# Side-chain swaps in an antibody Fv against a DUF5666 protein

The target was a DUF5666 domain-containing protein from Methylophilaceae: MKLCNLFSTLSLLTVSTLLVSTPAMADEEFIGRIEERPAGNLGIWTISGQQVEVTEKTDIEPEQGPLVVGACVEVEHDKGVASEIETIKPEKCGKH

The starting Fv, numbered sequentially along each chain, was: VH: EVQLVESGGGLVKPGGSLKLSCTASGFPVSEYHMSWVRQTPEKRLEWVAFIKNFNGNTYYPDTVKGRFTISRDNAENTLYLQMSSLKSEDTAIYYCARNRFWKIKYWGLGTTLTVSS VL: DIQMTQSPSSLSASLGGRVTITCKASQDIDDYLAWYQHKPGKGPRLLIHYADSLQPGIPSRFSGSGSGRDYSFSISNLEPEDVATYYCLQYDDGLSFGAGTKLELK

Predicted complex (target, then binder):
């Protein structure tokens, strides 16, 4: 009598099922350091490991200095498209 | 130069309606977060409406939710506050504001609403 | 709603002096705090955001500090142009203002 096939549950219930519902994007706002950006403003910026797209509609403000690699910034975005970026005091990014 | 000029204030009876306007200069209203903030006769400041630049999502405190509506006309470069079911507590100077993130960076000069029998 | 308790309601101080204004939030606001100056006949002016970050063009005699629920704003070397009403604003969850502090010179 062989019933093996009905109960061979090498289940696909592994980690992948729990990860399907991961957060779609980070919060609408976040603080981080600029790690990489285009020479001009437009295109993909990497800020604390998170990529955001900077467009001609993105409001960029050098409030606390220039937006260079290493600068601490606050970012607001909608599904990865930046609406606002401004420099803030380095202390706000902590010791990263 | 950024300028915000409010208009449409006046005297209204309780239960009435009024629409405030804010004409913006120096920037397109579609590209910035904007808000309405009021100053009561007691000199307290209270926000009453917020609209986001990209998605146009709107936010209100519970005190005005369901009675006030913020909107904008991008072609006229104008922000609006539609107010209904007005109460004596709504008596205030109403300021149009341009926000950076949620904080207010530029304020208008204000327009006065009086709600009185 | 987050409530902001601002103290004092009024101040009187001498030219060249120093004053301090405080705001206490009803919950942790994670440094999302701004300070505004309001003079009669003008719209309010942003002085400080993120609790301690001075806006460009604002004199360094204005300063802010604090964290969590407790925040302070100071003006050193008081000048006649500093006569105004000062407000804190939390912008962590919605917008809530302190009741204001009216500053006068002796």
């Amino acid at each position: 009598m062989k019933l093996c096939n009905l109960f061979s549950t090498l289940s696909l219930l592994t980690v992948s099922t729990l990860l399907v519902s991961t957060p779609a994007m980070a919060d609408e706002e976040f603080i981080g350091r600029i790690e990489e950006r285009p020479a001009g403003n437009l295109g993909i910026w990497t800020i604390s490991g998170q990529q955001v797209e900077v467009t001609e509609k993105t409001d960029i403000e050098p409030e606390q200095g220039p937006l260079v690699v290493g600068a601490c910034v606050e970012v607001e975005h909608d599904k990865g498209v930046a609406s606002e970026i401004e420099t803030i005091k380095p202390e706000k990014c902590g010791k990263h | 130069e950024v300028q915000l000029v409010e208009s449409g204030g006046g005297l209204v009876k309780p239960g009435g309606s009024l629409k405030l306007s804010c004409t913006a200069s120096g920037f397109p209203v579609s590209e910035y977060h904007m808000s309405w903030v009021r100053q009561t006769p007691e000199k307290r400041l209270e926000w009453v409406a917020f609209i986001k630049n990209f998605n146009g999502n709107t936010y209100y405190p519970d005190t005005v939710k369901g009675r006030f509506t913020i909107s904008r006309d991008n072609a006229e470069n104008t922000l609006y506050l539609q107010m209904s079911s007005l109460k004596s507590e709504d008596t205030a100077i109403y300021y149009c504001a341009r926000n950076r993130f949620w904080k207010i960076k530029y304020w208008g000069l204000g327009t006065t609403l009086t709600v009185s029998s | 709603d987050i409530q902001m308790t601002q103290s004092p309601s009024s101040l009187s101080a001498s030219l060249g002096g120093r004053v301090t204004i405080t705001c206490k939030a009803s919950q942790d606001i994670d440094d999302y705090l701004a300070w505004y100056q309001h003079k009669p006949g003008k719209g309010p002016r942003l002085l400080i955001h993120y609790a301690d970050s001075l806006q460009p063009g604002i004199p360094s005699r204005f300063s802010g500090s604090g964290s969590g629920r407790d925040y302070s704003f100071s003006i050193s070397n008081l000048e006649p142009e500093d006569v105004a009403t000062y407000y804190c604003l939390q912008y962590d969850d919605g917008l809530s203002f302190g009741a204001g502090t009216k500053l006068e010179l002796k």

All structures and binding outcomes here were computed, and none rests on a measured affinity.

## 1. VH 100 and VL 52

Swapping R to Y at VH position 100 and D to E at VL position 52 sharply lowered predicted affinity, so the starting design remained the reference, the best so far. In CDR-H3, R100 had formed salt bridges with the target's D59 and E86 and hydrogen bonds to its backbone, while VL D52 only grazed K89. Tyrosine cannot form salt bridges, but the mutant had no reliable pose to show which swap mattered.

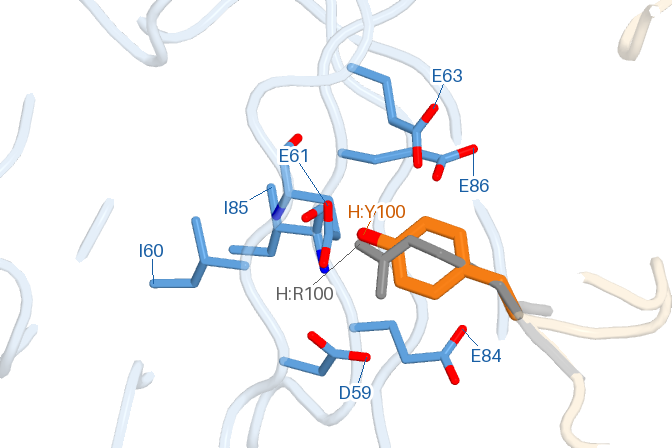
VH R to Y at position 100, overlaid on the reference pose near D59, E61 and E86, with the old side chain gray, the new one orange and target residues blue. These views use one predicted model apiece and draw its polar contacts as dashes; the text counts only contacts that most of the models share.

## 2. VH 101

With F to I at VH position 101, the Fv was predicted to bind far more weakly. This CDR-H3 ring had lain across the target's strand residues E74, V75, E76, E84 and E86, while its backbone hydrogen-bonded to E84. No convincing pose remained, perhaps because a shorter, branched side chain could not cover that surface.

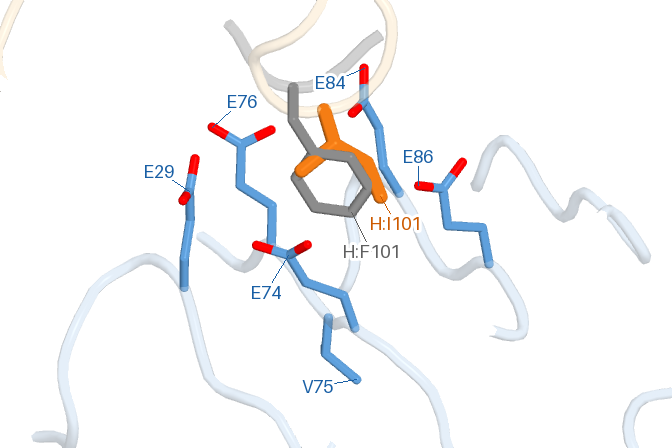
VH F to I at position 101, overlaid on the reference pose near E74, E76 and E84.

## 3. VH 100 and VL 32

The swaps R to F at VH position 100 and Y to K at VL position 32 left predicted affinity about level, and neither was kept. F100 gave up arginine's polar bonds but rested against the target's D59, E61, E84 and E86. In CDR-L1, K32 formed a salt bridge with the target's E29, where tyrosine had made little contact. A gain may have offset a loss.

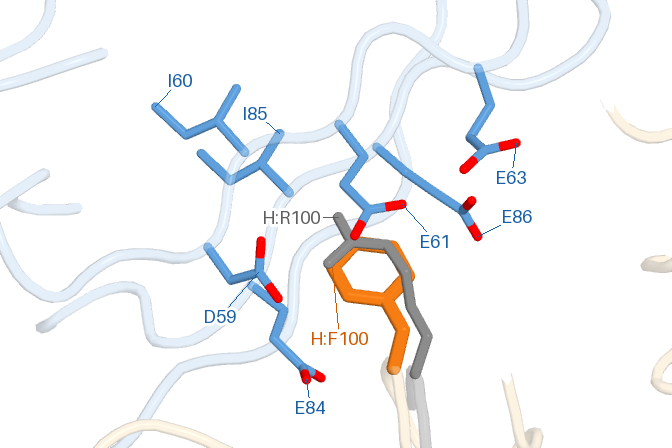
VH R to F at position 100, beside target D59, E61, E84 and E86.

## 4. VH 57 and VL 92

A mutant carrying N to E at VH position 57 and D to Y at VL position 92 was predicted to bind more tightly and became the reference. Neither position touched the target consistently before or after, so direct contacts did not explain the gain. Elsewhere, VL D31 gained a salt bridge to the target's K95, and VL Y50 traded its hydrogen bond to E74 for packing against I31 and K92.

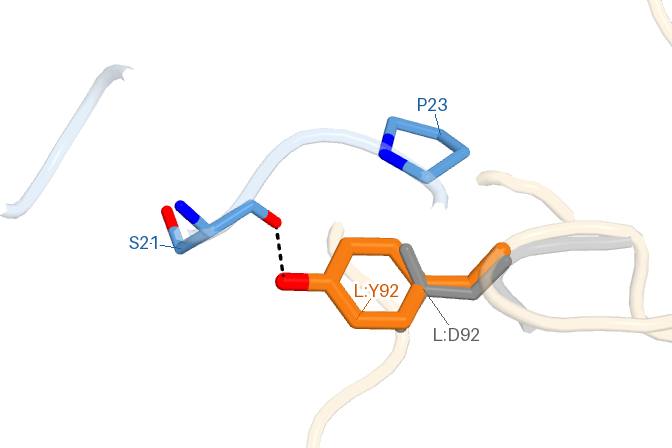
VL D to Y at position 92 near target S21 and P23, with the old binder overlaid on the new pose.

## 5. VL 53 and VL 54

Predicted affinity fell steeply after S to L at VL position 53 and L to T at VL position 54, and the reference stood. In CDR-L2, S53 had brushed the target's Q64 and K89, and the L54 backbone had hydrogen-bonded to Q64. The mutant lacked a trustworthy pose, and either swap might have disturbed the loop's fit.

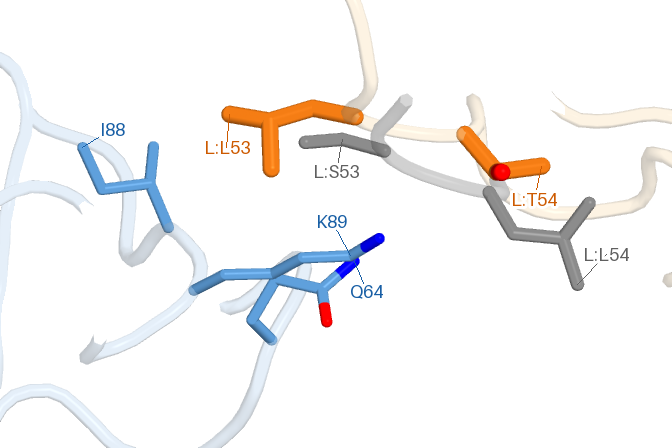
VL S to L at position 53 and L to T at position 54, near target Q64, I88 and K89.

## 6. VH 52 and VL 55

Combining K to Y at VH position 52 with Q to K at VL position 55 gave much weaker predicted binding. K52, in CDR-H2, had formed a salt bridge with the target's D27, and VL Q55 had hydrogen-bonded to E63. Losing either could have hurt, but the mutant's placement was too uncertain to tell.

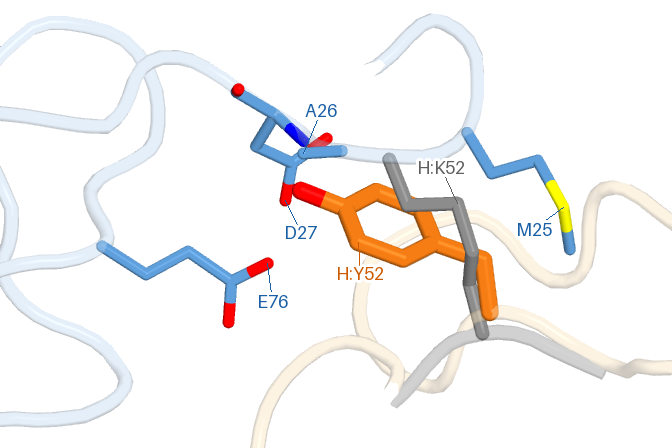
VH K to Y at position 52, overlaid on the reference pose near D27 and E76.

## 7. VH 50 and VL 92

The Fv was predicted to bind much more weakly with F to M at VH position 50 and Y to N at VL position 92. Neither site held a lasting target contact in either form. Yet VH E31 lost its salt bridge to the target's K57, and VH R100 its hydrogen bond to the D59 backbone, suggesting an indirect effect on loop positioning.

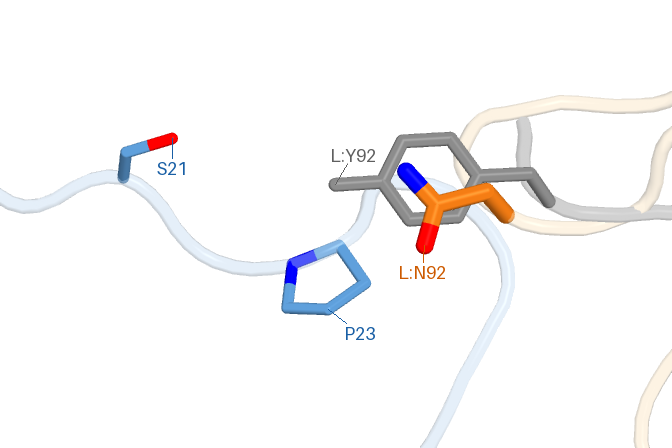
VL Y to N at position 92, near target S21 and P23.

## 8. VH 52 and VL 92

Swapping K to R at VH position 52 and Y to R at VL position 92 lowered predicted affinity, leaving mutant 4 as the reference. R52 bridged to the target's E28 and E76 instead of D27, while position 92 still made no steady contact. The new salt bridges did not ensure a gain, although the cost may have come from losing Y92.

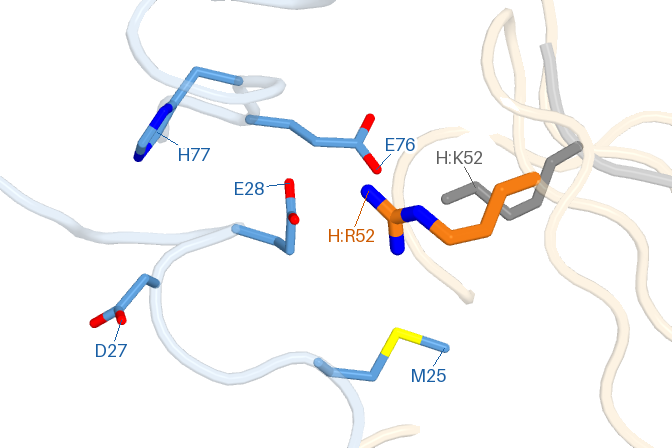
VH K to R at position 52, beside target D27, E28 and E76.

## 9. VH 100

On its own, R to G at VH position 100 caused a large drop in predicted affinity. Glycine removed the side chain that had bonded to the target's D59, I85 and E86 and lain against E61, and no dependable pose emerged. Since phenylalanine had been tolerated in mutant 3, lost bulk or added loop flexibility may have mattered more than charge.

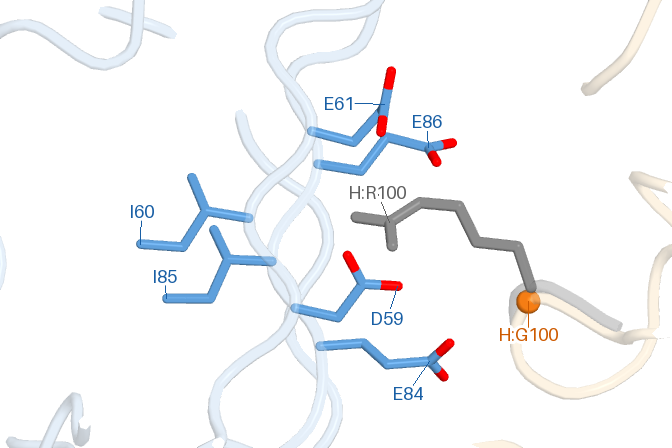
VH R to G at position 100, overlaid on the reference pose near D59, E61 and E86.

## 10. VH 54 and VH 101

With F to D at VH position 54 and F to K at VH position 101, predicted binding became far weaker and the pose uncertain. F54 had leaned on the target's K57 and S83, and F101 had covered the strands around E74 and E84. The new charges looked complementary to their neighbors, but probably could not replace broad ring contacts.

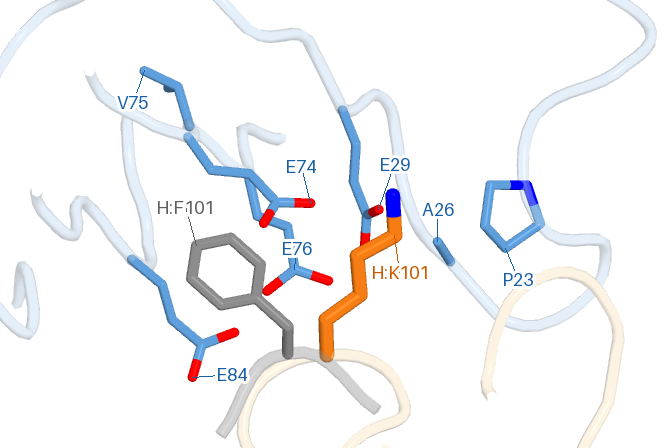
VH F to K at position 101, overlaid on the reference pose near E74, E76 and E84.

## 11. VH 100 and VL 52

The pair R to K at VH position 100 and D to H at VL position 52 was predicted to bind far more weakly, with no credible pose. Lysine kept the charge facing the target's D59 and E86 but lacked arginine's flat, hydrogen-bonding head. In the current reference, VL D52 had formed salt bridges with the target's K89 and K92, which histidine could not do. Either change might have been responsible.

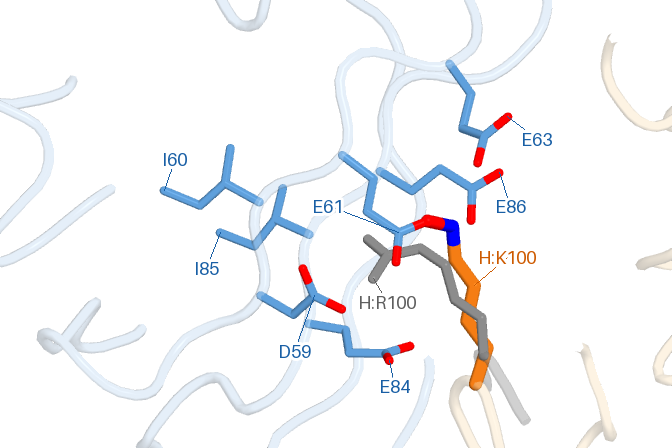
VH R to K at position 100, near target D59, E61 and E86.

## 12. VH 31

Predicted affinity rose with E to W at VH position 31, and this mutant became the reference. The CDR-H1 glutamate had formed a salt bridge with the target's loop residue K57, whereas tryptophan packed against it. Lysine's long hydrocarbon stem suits an aromatic partner, and shedding a negative charge may also have helped against this acidic target.

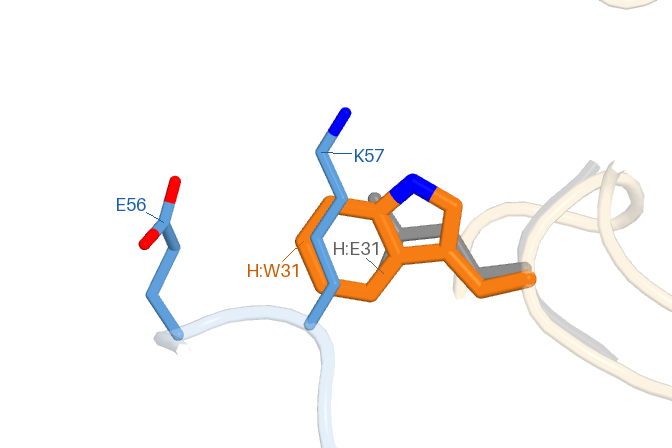
VH E to W at position 31, beside target E56 and K57.

## 13. VH 101 and VL 32

Introducing F to L at VH position 101 and Y to L at VL position 32 weakened predicted binding, so neither was kept. L101 preserved the backbone hydrogen bond to the target's E84 and most of the packing, but lost V75. VL L32 made no stable contact, and VH hydrogen bonds to D59, E76 and E84 disappeared elsewhere, despite new packing on M25. Leucine seemed an incomplete substitute for the ring, though its effect was not isolated.

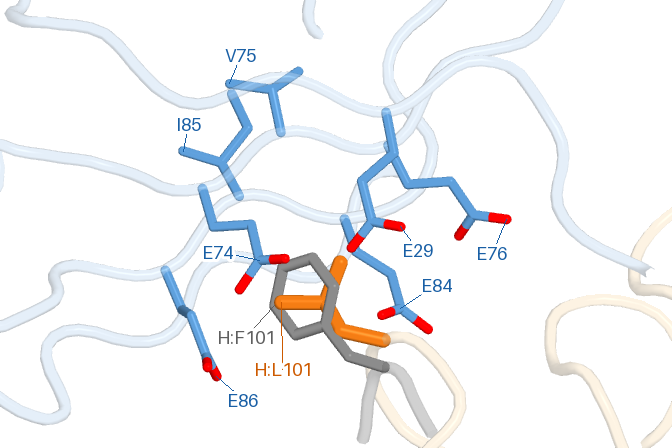
VH F to L at position 101, beside target E74, V75, E76 and E84.

## 14. VH 103 and VL 32

The mutant with K to R at VH position 103 and Y to K at VL position 32 was predicted to bind more tightly and took over as the reference. R103 kept the salt bridge to the target's E86. VL K32 bridged to E29 and E74, where tyrosine had only skimmed the surface. Extra positive charge plausibly suited these acidic strands, but the credit belonged to the pair.

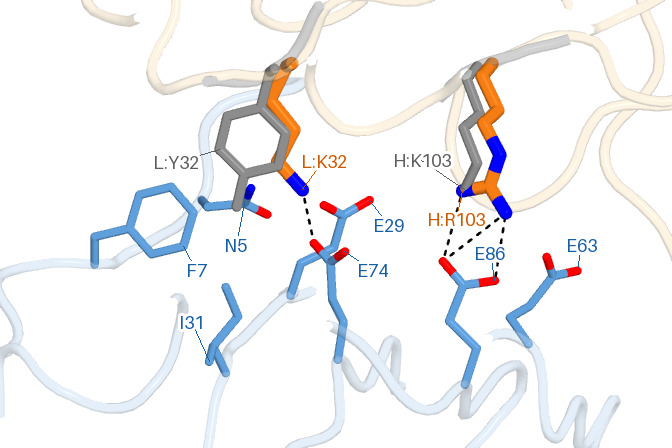
VL Y to K at position 32 and VH K to R at position 103, near target E29, E74 and E86.

## 15. VH 32 and VH 100

Swapping Y to H at VH position 32 and R to L at VH position 100 raised predicted affinity, and both were carried forward. H32 retained packing on the target's D59 and added a hydrogen bond. L100 gave up arginine's polar bonds and lay against E61, E63 and E84, while VH R98 gained salt bridges to D59 and E61. Neighbors apparently took over the polar work, leaving leucine to fill the space.

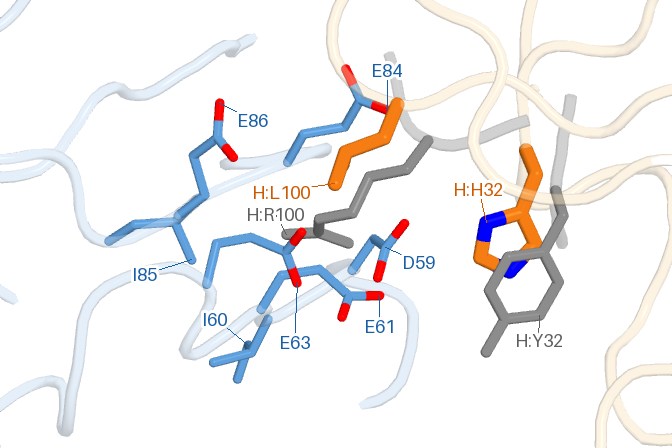
VH R to L at position 100 and Y to H at position 32, near target D59, E61, E63 and E84.

## 16. VH 52 and VL 94

After K to V at VH position 52 and G to T at VL position 94, predicted affinity fell sharply. Valine lost the salt bridge to the target's D27, and threonine lost glycine's glancing contact with M1. VH F54 also came away from K57, and VH R98 from D59. The missing charge was a plausible cause, though replacing glycine could also have strained CDR-L3.

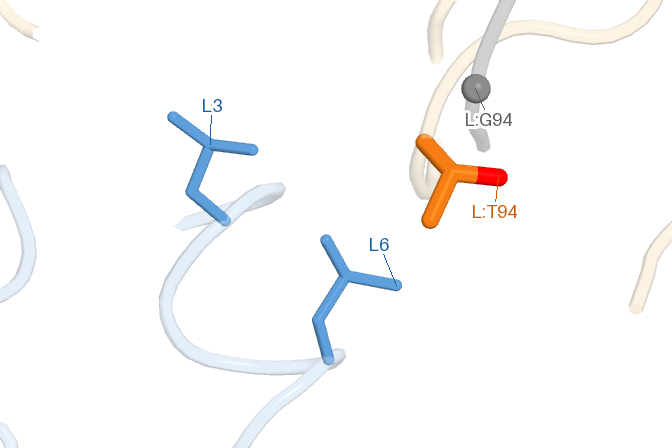
VL G to T at position 94, near target L3 and L6.

## What the predictions favored

Mutant 15 was the best design, predicted to bind far more tightly than the start. It carried W31, H32, E57, L100 and R103 in VH, and K32 and Y92 in VL: VH: EVQLVESGGGLVKPGGSLKLSCTASGFPVSWHHMSWVRQTPEKRLEWVAFIKNFNGETYYPDTVKGRFTISRDNAENTLYLQMSSLKSEDTAIYYCARNLFWRIKYWGLGTTLTVSS VL: DIQMTQSPSSLSASLGGRVTITCKASQDIDDKLAWYQHKPGKGPRLLIHYADSLQPGIPSRFSGSGSGRDYSFSISNLEPEDVATYYCLQYYDGLSFGAGTKLELK

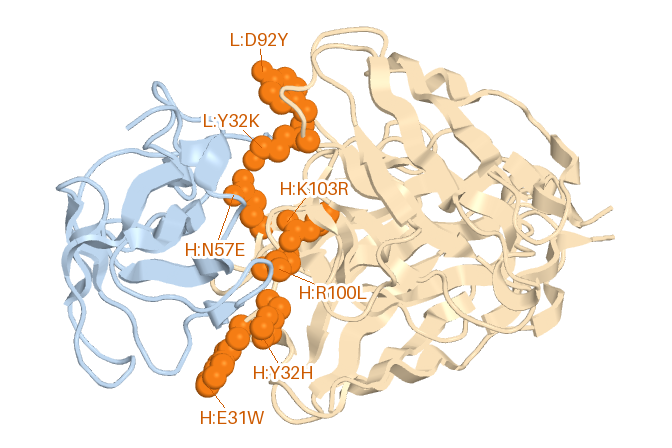
The final complex, with the target pale blue, the binder pale orange and side chains that differ from the start as orange spheres.

The predictions favored packing across the target's acidic strands, surrounded by complementary charges. VH F101 covered E74 to E76 and E84 to E86, and no replacement matched it. VH position 100 appeared to need a well-fitting side chain rather than a charge, with leucine serving alongside H32 and R98. Aromatic VH W31 and F54 suited the target's K57.

Positive side chains met the target's acids: VH K52 at D27, R98 at D59 and E61, R103 and K105 around E63, and VL K32 at E74. The basic patch at K89 and K92 instead took the aspartates VL D31 and D52.

The clearest things to avoid were glycine at VH 100 and isoleucine at VH 101. Mutants altering VH K52, VL positions 52 to 55 or VL Y92 also lost predicted affinity, though always with paired swaps, so those cautions were less certain.